# Tuning an antibody against a Rhizophagus HMG box protein

One arginine stands out on this target, an HMG box domain-containing protein from Rhizophagus. It sits on a loop rich in positive charge and meets three acidic side chains of the starting antibody Fv. All structures and binding changes here are computed, not measured.

Target sequence: MNIGQEVQMLQQEVANGPPLFPPPHTNAVELSEKFKRKDTRAKKKIDCHMLLHYFIRNQAQQEYRKCVINKVVRELWKTTTRNNKLAYNNLCNQINSIINQ

Starting antibody: VH: EVQLVESGGGLVQPGGSLRLSCAASGFTFDDYTMNWVRQAPGKGLEWVSWIKSRRGSTYYADSVKGRFTISRDNAKNSLSLQMNSLRDEDTAVYYCARYDENRPYDDMDVWGQGTTVTVSS VL: DIQMTQSPSSVSASVGDRVTITCRASQGIDDLLAWYQQKPGKAPKFLIYAASSLESGVPSRFSGSGSGTDFTLTISSLQPEDFATYYCLQTYDYAWTFGGGTKVEIK

Folding the sequences together gives this model.
């Protein structure tokens, strides 16, 4: 399956699946455990693209290559509303506050 | 502390079999794709196989397809590599390494110390 | 499979020199390229992900650049502890491929 076909398959799955906007999960403590590393001396932030990537992968019904998920993330982020972007930004800020402590 | 420890290496004749194990500790094993990477004496790194956690999907290098089987037991935090029909060219140090499935950009950040497999007549 | 052509295969340099290592993919791999350092008798050490993002604890003299097919690892001022072999890795496709390695030797 080429990249373009795999992207179309994931796009259809996302369109028919549970909503990704607003964020489908909002417990920042639980989410932070997925992005935290045990070695945290260099505190790495996550961004909204990383969070959206995680939700897509978590909801996906089959395995998709990271490059495919990343292409779908970029398209969805480009086309979503300002309020949805704000909801993701707020959640990312909460998660980053936890992982950077 | 995050740790991976390989075991099960040894001397084996061509055509023989060997099973490698990798014990994981200090992290949520279920969140990681696990890998085997090998290095023949004096040679570069060669990726051998990965196994994903969520659906158990696997992929193999062409050089080992049909002979090697990667598996994992998430309840025991263990990774295995069953190696059958071994050849001289399978002689290498075998490493296990983890790969974060939750991030769009990450790589094999933790490796084991390696276990040595020698295939010799 | 995606071939990763790494050059040079070896380089001799003095402490303080700028060292540049290149990696070329046989097709576009976006920025799904990592760099690893390996010292003799040791497991590889992860240095750089996403072509240019420096892993935690890696000295700032290491940097990566590139996207698509052409990638570069640069050591801005070589130190004695940088004697090692360096590998690139693509994780774009189902089958992952290391470059052939570049051995950095201190004159």
């Amino acid at each position: 399956m080429n990249i373009g076909q795999e992207v179309q398959m994931l796009q259809q799955e996302v369109a028919n699946g549970p909503p990704l906007f607003p964020p489908p999960h909002t417990n920042a403590v639980e989410l932070s455990e997925k992005f935290k590393r045990k070695d945290t001396r260099a505190k790495k932030k996550i961004d909204c693209h990383m969070l959206l990537h995680y939700f897509i992968r978590n909801q996906a019904q089959q395995e998709y290559r990271k490059c495919v998920i990343n292409k779908v993330v970029r398209e969805l982020w480009k086309t979503t509303t300002r309020n949805n972007k704000l909801a993701y930004n707020n959640l990312c800020n909460q998660i980053n506050s936890i992982i950077n402590q | 502390e995050v740790q991976l420890v390989e075991s099960g290496g040894g001397l084996v004749q061509p055509g023989g079999s060997l099973r490698l194990s990798c014990a994981a500790s200090g992290f949520t094993f279920d969140d990681y794709t696990m890998n085997w990477v090998r290095q023949a004496p004096g040679k570069g790194l060669e990726w051998v196989s990965w196994i994903k956690s969520r659906r158990g999907s696997t992929y193999y290098a062409d050089s080992v397809k049909g002979r090697f089987t990667i598996s994992r037991d998430n309840a025991k935090n263990s990774l295995s590599l069953q190696m059958n029909s071994l050849r001289d060219e399978d002689t290498a140090v075998y490493y296990c390494a983890r790969y974060d499935e939750n991030r769009p950009y990450d790589d094999m950040d933790v490796w084991g110390q390696g276990t040595t497999v020698t295939v010799s007549s | 499979d995606i071939q990763m052509t790494q050059s040079p295969s070896s380089v001799s340099a003095s402490v303080g020199d700028r060292v540049t290592i290149t990696c070329r993919a046989s097709q576009g791999i976006d920025d799904l390229l990592a760099w690893y350092q390996q010292k003799p008798g040791k497991a590889p050490k992860f240095l750089i992900y996403a072509a240019s993002s420096l892993e935690s604890g890696v000295p700032s003299r290491f940097s990566g650049s590139g996207s698509g097919t052409d990638f570069t690892l640069t050591i801005s001022s070589l130190q004695p502890e940088d004697f090692a072999t360096y590998y690139c890795l693509q994780t774009y496709d189902y089958a992952w491929t290391f470059g052939g390695g570049t051995k950095v030797e201190i004159k």

HC and LC mark the antibody's heavy and light chains, each numbered sequentially. That arginine is target R37, and its partners are HC D106, HC D109 and LC E55. Each mutant is built on the parent sequence, meaning the best design so far.

1. Following HC F27H, HC S57T and LC D31N, the antibody is predicted to bind more tightly. In CDR-H2, threonine's extra methyl group accompanies fuller contact with target E63, which serine only grazes. HC H27 brushes target K38, while LC 31 has no lasting contact either way. HC D106 switches its salt bridge to target K66, and HC D107 takes over at R37. No single mutation can claim the gain, and all three carry forward.

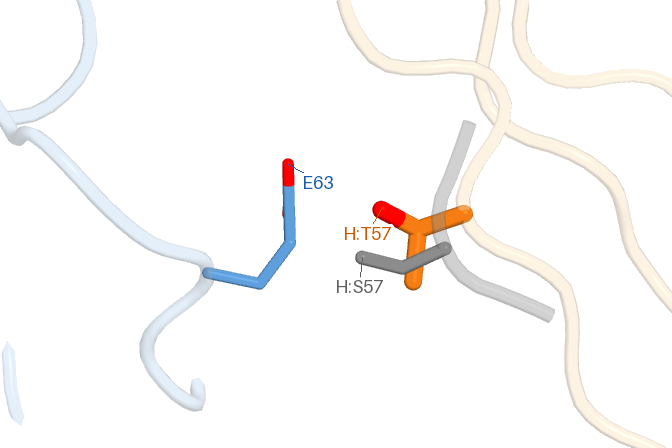
HC S57T beside target E63, with the old side chain gray, the new one orange and target residues blue. In every panel, a dashed line is a polar contact in that particular model; only those that persist from model to model count as bonds in the text.

2. With HC R103E in place, predicted binding is weaker than for the parent sequence. This CDR-H3 arginine lies near target R37, so reversing its charge looks attractive. But it also hydrogen bonds to the backbone of target F35 and K44. Glutamate cannot donate those bonds, which may outweigh any relief from repulsion.

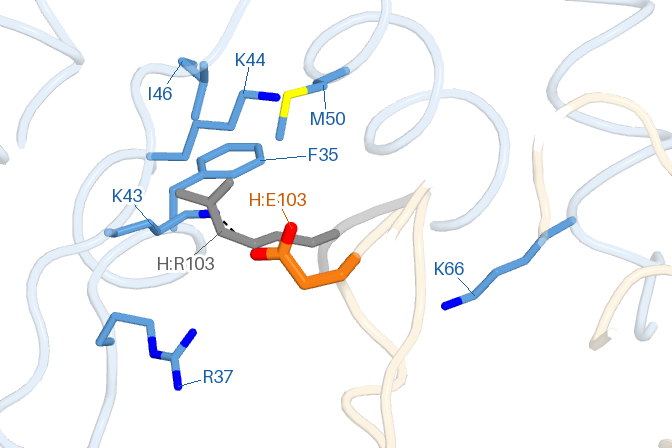
HC R103E among target F35, R37, K44 and K66.

3. Versus the parent sequence, the HC D106Y mutant is predicted to be the stronger binder. The CDR-H3 aspartate's salt bridge to target K66 gives way to a tyrosine that hydrogen bonds to target R37 and rests against R37 and K44. Basic side chains have long hydrocarbon stems, which plausibly suit an aromatic ring. The mutation is kept.

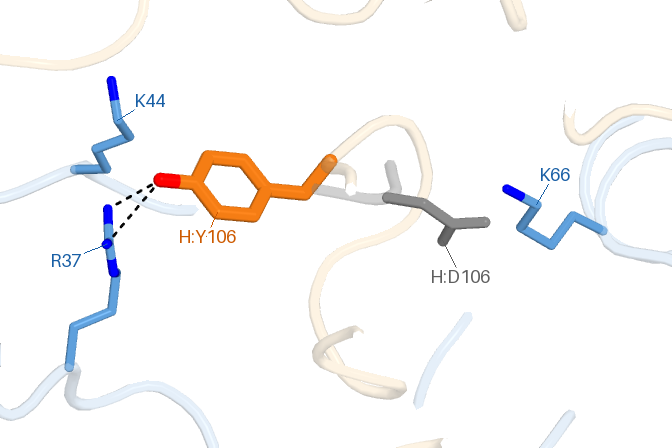
HC D106Y with target R37, K44 and K66.

4. HC K52R, HC R54K and LC Y94D against the parent sequence: far weaker predicted binding. HC R52 adds a salt bridge to target E63, but HC K54 loses arginine's hydrogen bonds to the backbone of target R57 and N58. LC D94 stays against target R65 while dropping tyrosine's hydrogen bond to target E6. The lost bonds may matter, though the blame cannot be divided among the three mutations.

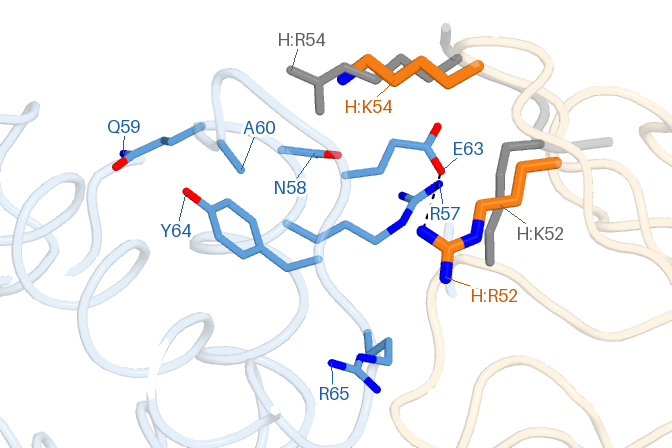
HC R54K and HC K52R near target R57, N58 and E63.

5. HC Y99A makes predicted binding stronger. Alanine gives up tyrosine's hydrogen bond to target K66 and has no stable contact of its own. Its neighbour HC D100, however, gains a salt bridge to target R37 and a backbone hydrogen bond to K66. Removing the ring may let CDR-H3 settle more favorably, despite some lost packing elsewhere. The alanine joins the parent sequence.

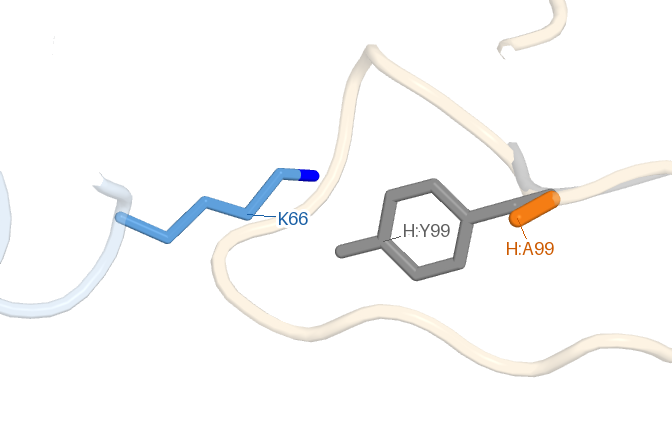
HC Y99A and target K66.

6. Following HC R103I, the antibody is expected to bind less tightly. Isoleucine lies against target F35, but its side chain cannot hydrogen bond to that residue's backbone as arginine does. The position's backbone bond to target K66 also goes, as do the links from HC D100 to target R37 and K66. A little hydrophobic contact seems poor compensation.

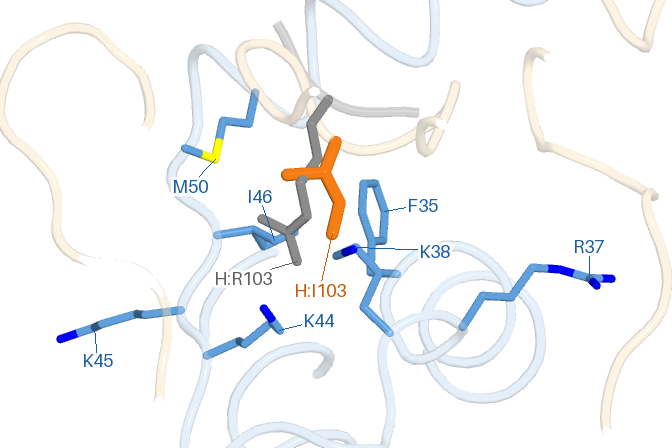
HC R103I among target F35, R37, K44 and M50.

7. With HC H27F in place, modelled binding is about the same as for the parent sequence. Restoring the original CDR-H1 phenylalanine removes a glancing contact with target K38, and a few CDR-H3 polar contacts also drop out. The histidine stays, but it probably contributes little on its own.

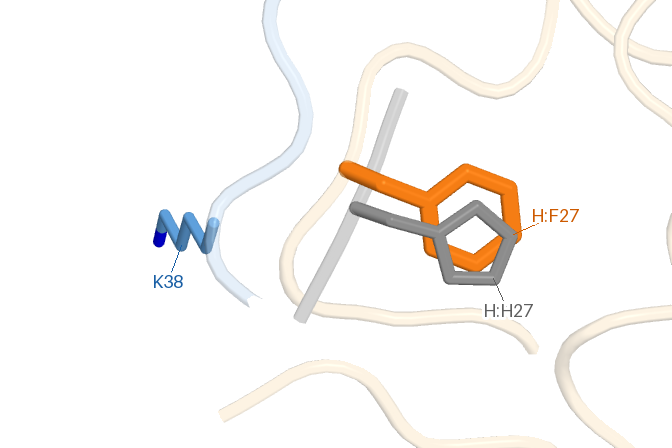
HC H27F near target K38.

8. Versus the parent sequence, the HC R55G mutant is predicted to be an equally good binder. This CDR-H2 arginine hydrogen bonds to the backbone of target A60, leans on Q62 and pairs with E63. Glycine does none of that, so the contacts do not explain the tie. The parent sequence keeps arginine.

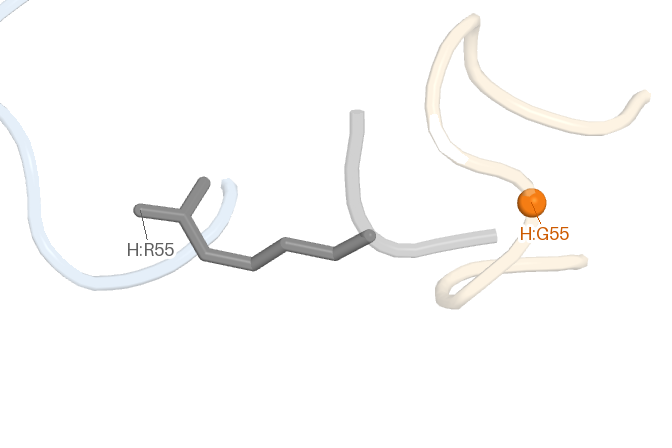
HC R55G, with the old binder overlaid on the new pose and no target residue near enough to draw.

9. LC Y92I against the parent sequence: weaker predicted binding. In CDR-L3, tyrosine spans target I3 and C67, whereas isoleucine reaches only C67. A flat ring may fit this surface better than a branched aliphatic side chain, however hydrophobic.

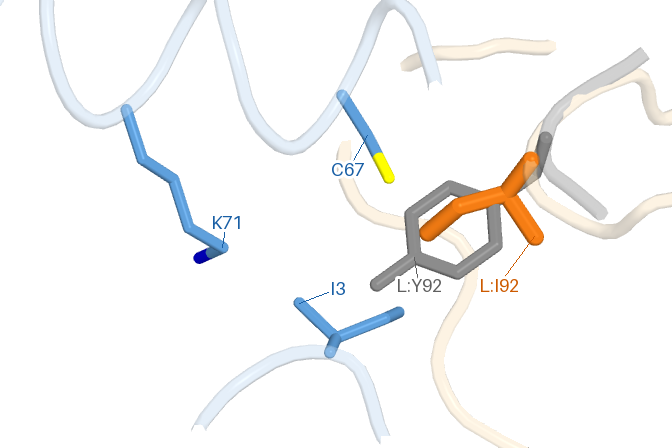
LC Y92I with target I3, C67 and K71.

10. Together, HC R55G, HC T57K and HC R103F make predicted binding far weaker. Glycine again sheds its position's contacts, and HC K57 touches target E63 without forming a salt bridge. HC F103 meets target M50 but loses the hydrogen bonds to target F35 and K66. Since HC R55G alone is neutral, suspicion falls on the other two mutations or on the combination.

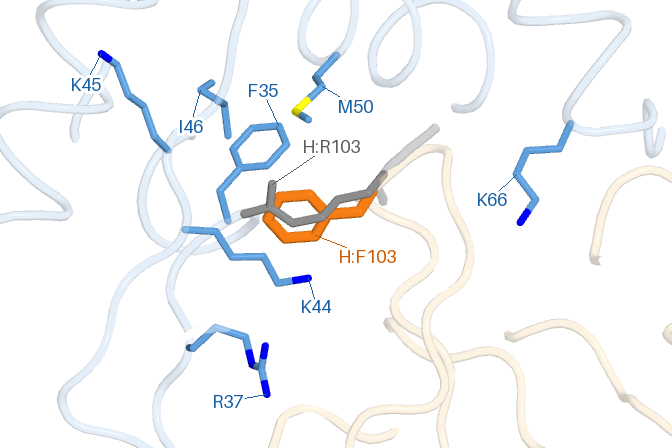
HC R103F among target F35, R37, M50 and K66.

11. Following HC R54S, HC D107W and LC L32T, the antibody is predicted to bind far less tightly. HC S54 trades bonds to the backbone of target N58 and A60 for one to E63. HC W107 forfeits salt bridges to target R37 and K44, and LC T32 loses leucine's contact with target C67. Removing an acid from beside the basic loop is a plausible cost, though it is not isolated here.

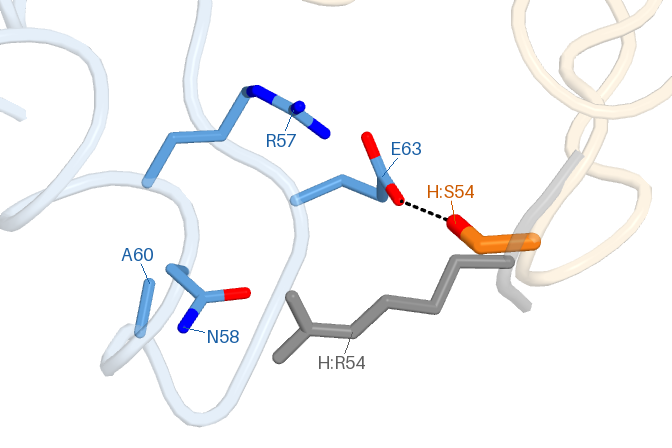
HC R54S with target R57, N58, A60 and E63.

12. With HC R54K in place, computed binding matches that of the parent sequence, which stays unchanged. Lysine keeps the hydrogen bond to the backbone of target N58, though not the one to A60. This mutation is therefore unlikely to explain mutant 4 alone, although the parent sequence has changed since then.

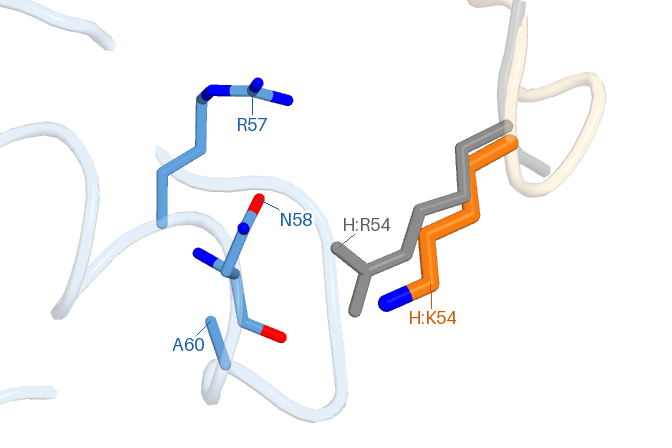
HC R54K beside target R57, N58 and A60.

13. Versus the parent sequence, the HC Y106P mutant is expected to be the weaker binder. The tyrosine now rests on target K66, and so does proline. Elsewhere, backbone hydrogen bonds vanish between HC D100 and target K66 and between HC P104 and target N70. Proline restricts the main chain and may distort CDR-H3.

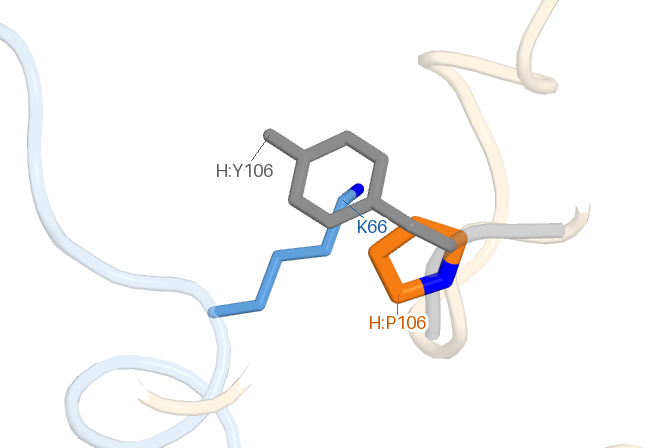
HC Y106P beside target K66.

14. HC R55K against the parent sequence: equivalent predicted binding. Lysine leaves arginine's partners, target A60, Q62 and E63, to lie against Q61 and hydrogen bond to its backbone. As with glycine, the position appears tolerant, and the mutation is not adopted.

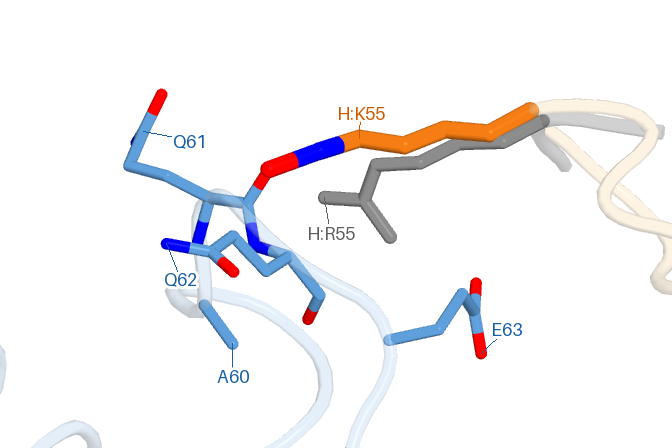
HC R55K with target A60, Q61, Q62 and E63.

15. LC D30Y makes predicted binding weaker. The CDR-L1 aspartate forms a salt bridge with target K71, which tyrosine exchanges for contact with target I3 and C67. LC Y92 already covers those two residues, so the charge pair is probably worth more than a second ring.

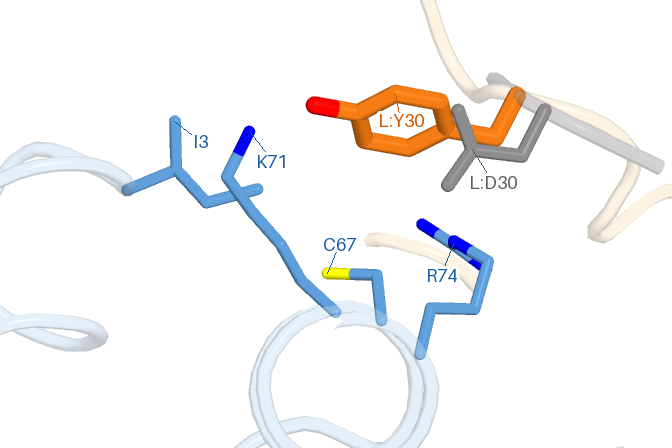
LC D30Y among target I3, C67, K71 and R74.

16. Following LC Y94N, the antibody is predicted to bind as tightly as the parent sequence. Asparagine stays against target R65 but loses the hydrogen bond to target E6, suggesting that this bond is dispensable. Unlike the aspartate in mutant 4, it brings no negative charge toward E6. Tyrosine is retained.

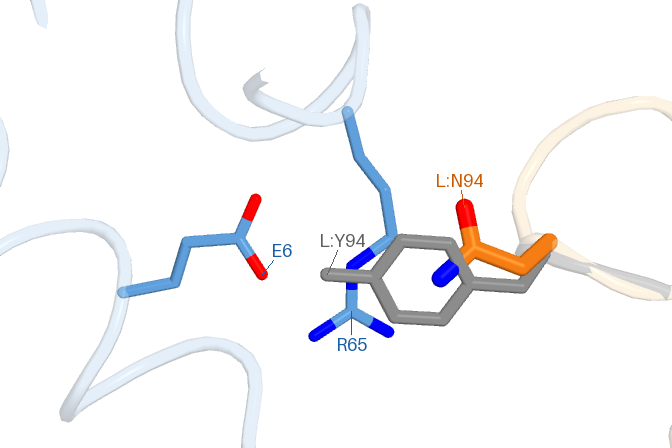
LC Y94N with target E6 and R65.

17. With HC H27F, HC R103Y and HC Y106D in place, modelled binding is about level with the parent sequence. HC F27 loses its light touch on target K38, and HC D106 regains its salt bridge to target K66. HC Y103 lies against target F35 and K44 and preserves the backbone bond to K66. Since aspartate at HC 106 fares worse than tyrosine in mutant 3's comparison, HC Y103 may be compensating, but it is never tested alone. None of the three carries forward.

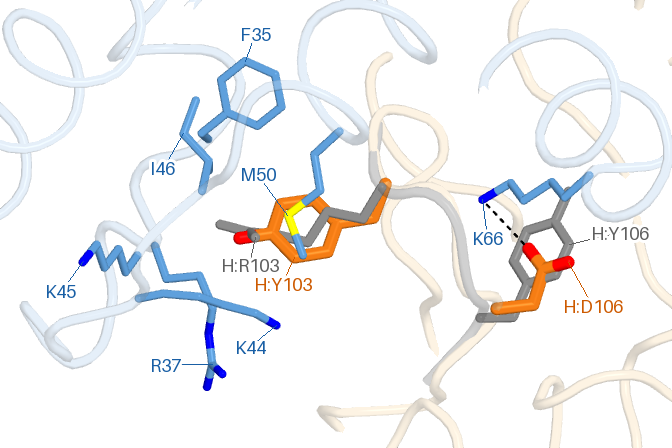
HC R103Y and HC Y106D among target F35, R37, K44 and K66.

18. Versus the parent sequence, the LC Y92H mutant is predicted to bind equally well. Histidine holds on to target C67 and loses I3, just as isoleucine does, yet carries no penalty. That points to ring shape as more important than reaching I3. The parent sequence stands.

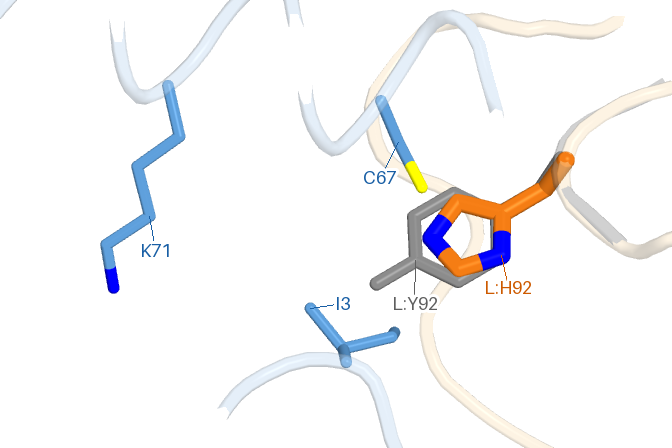
LC Y92H with target I3, C67 and K71.

The best design is mutant 5, which carries HC F27H, HC S57T, HC Y99A, HC D106Y and LC D31N. It is predicted to bind far better than the starting antibody, and its interface is modelled with confidence.

Final sequence: VH: EVQLVESGGGLVQPGGSLRLSCAASGHTFDDYTMNWVRQAPGKGLEWVSWIKSRRGTTYYADSVKGRFTISRDNAKNSLSLQMNSLRDEDTAVYYCARADENRPYYDMDVWGQGTTVTVSS VL: DIQMTQSPSSVSASVGDRVTITCRASQGIDNLLAWYQQKPGKAPKFLIYAASSLESGVPSRFSGSGSGTDFTLTISSLQPEDFATYYCLQTYDYAWTFGGGTKVEIK

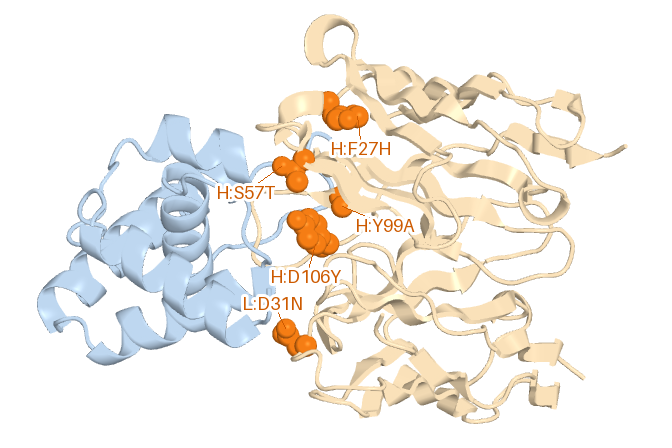
The final complex, with the target pale blue, the antibody pale orange and side chains that differ from the start as orange spheres.

What does this target want from a binder? The predictions favor acids facing its many basic residues. HC D100, HC D107 and HC D109 surround target R37, while HC E101 pairs with target R57, LC E55 with target K44 and LC D30 with target K71. Of these acids, only LC D30 is tested alone, and it is preferred over tyrosine.

Within CDR-H3, the predictions favor a small alanine at HC 99 and tyrosine at HC 106, in a loop whose backbone hydrogen bonds to target K66 and N70. HC 103 suits arginine, which can bond to the target's backbone despite the nearby positive charge, with tyrosine a possible alternative. On the light chain, they favor a ring at LC 92 over target C67. HC 27 and HC 55 look forgiving, HC 54 accepts lysine, and LC 94 accepts asparagine.

The predictions argue against glutamate or isoleucine at HC 103, proline at HC 106 and isoleucine at LC 92. Their steepest penalties fall on combinations that strip polar contacts from several loops at once.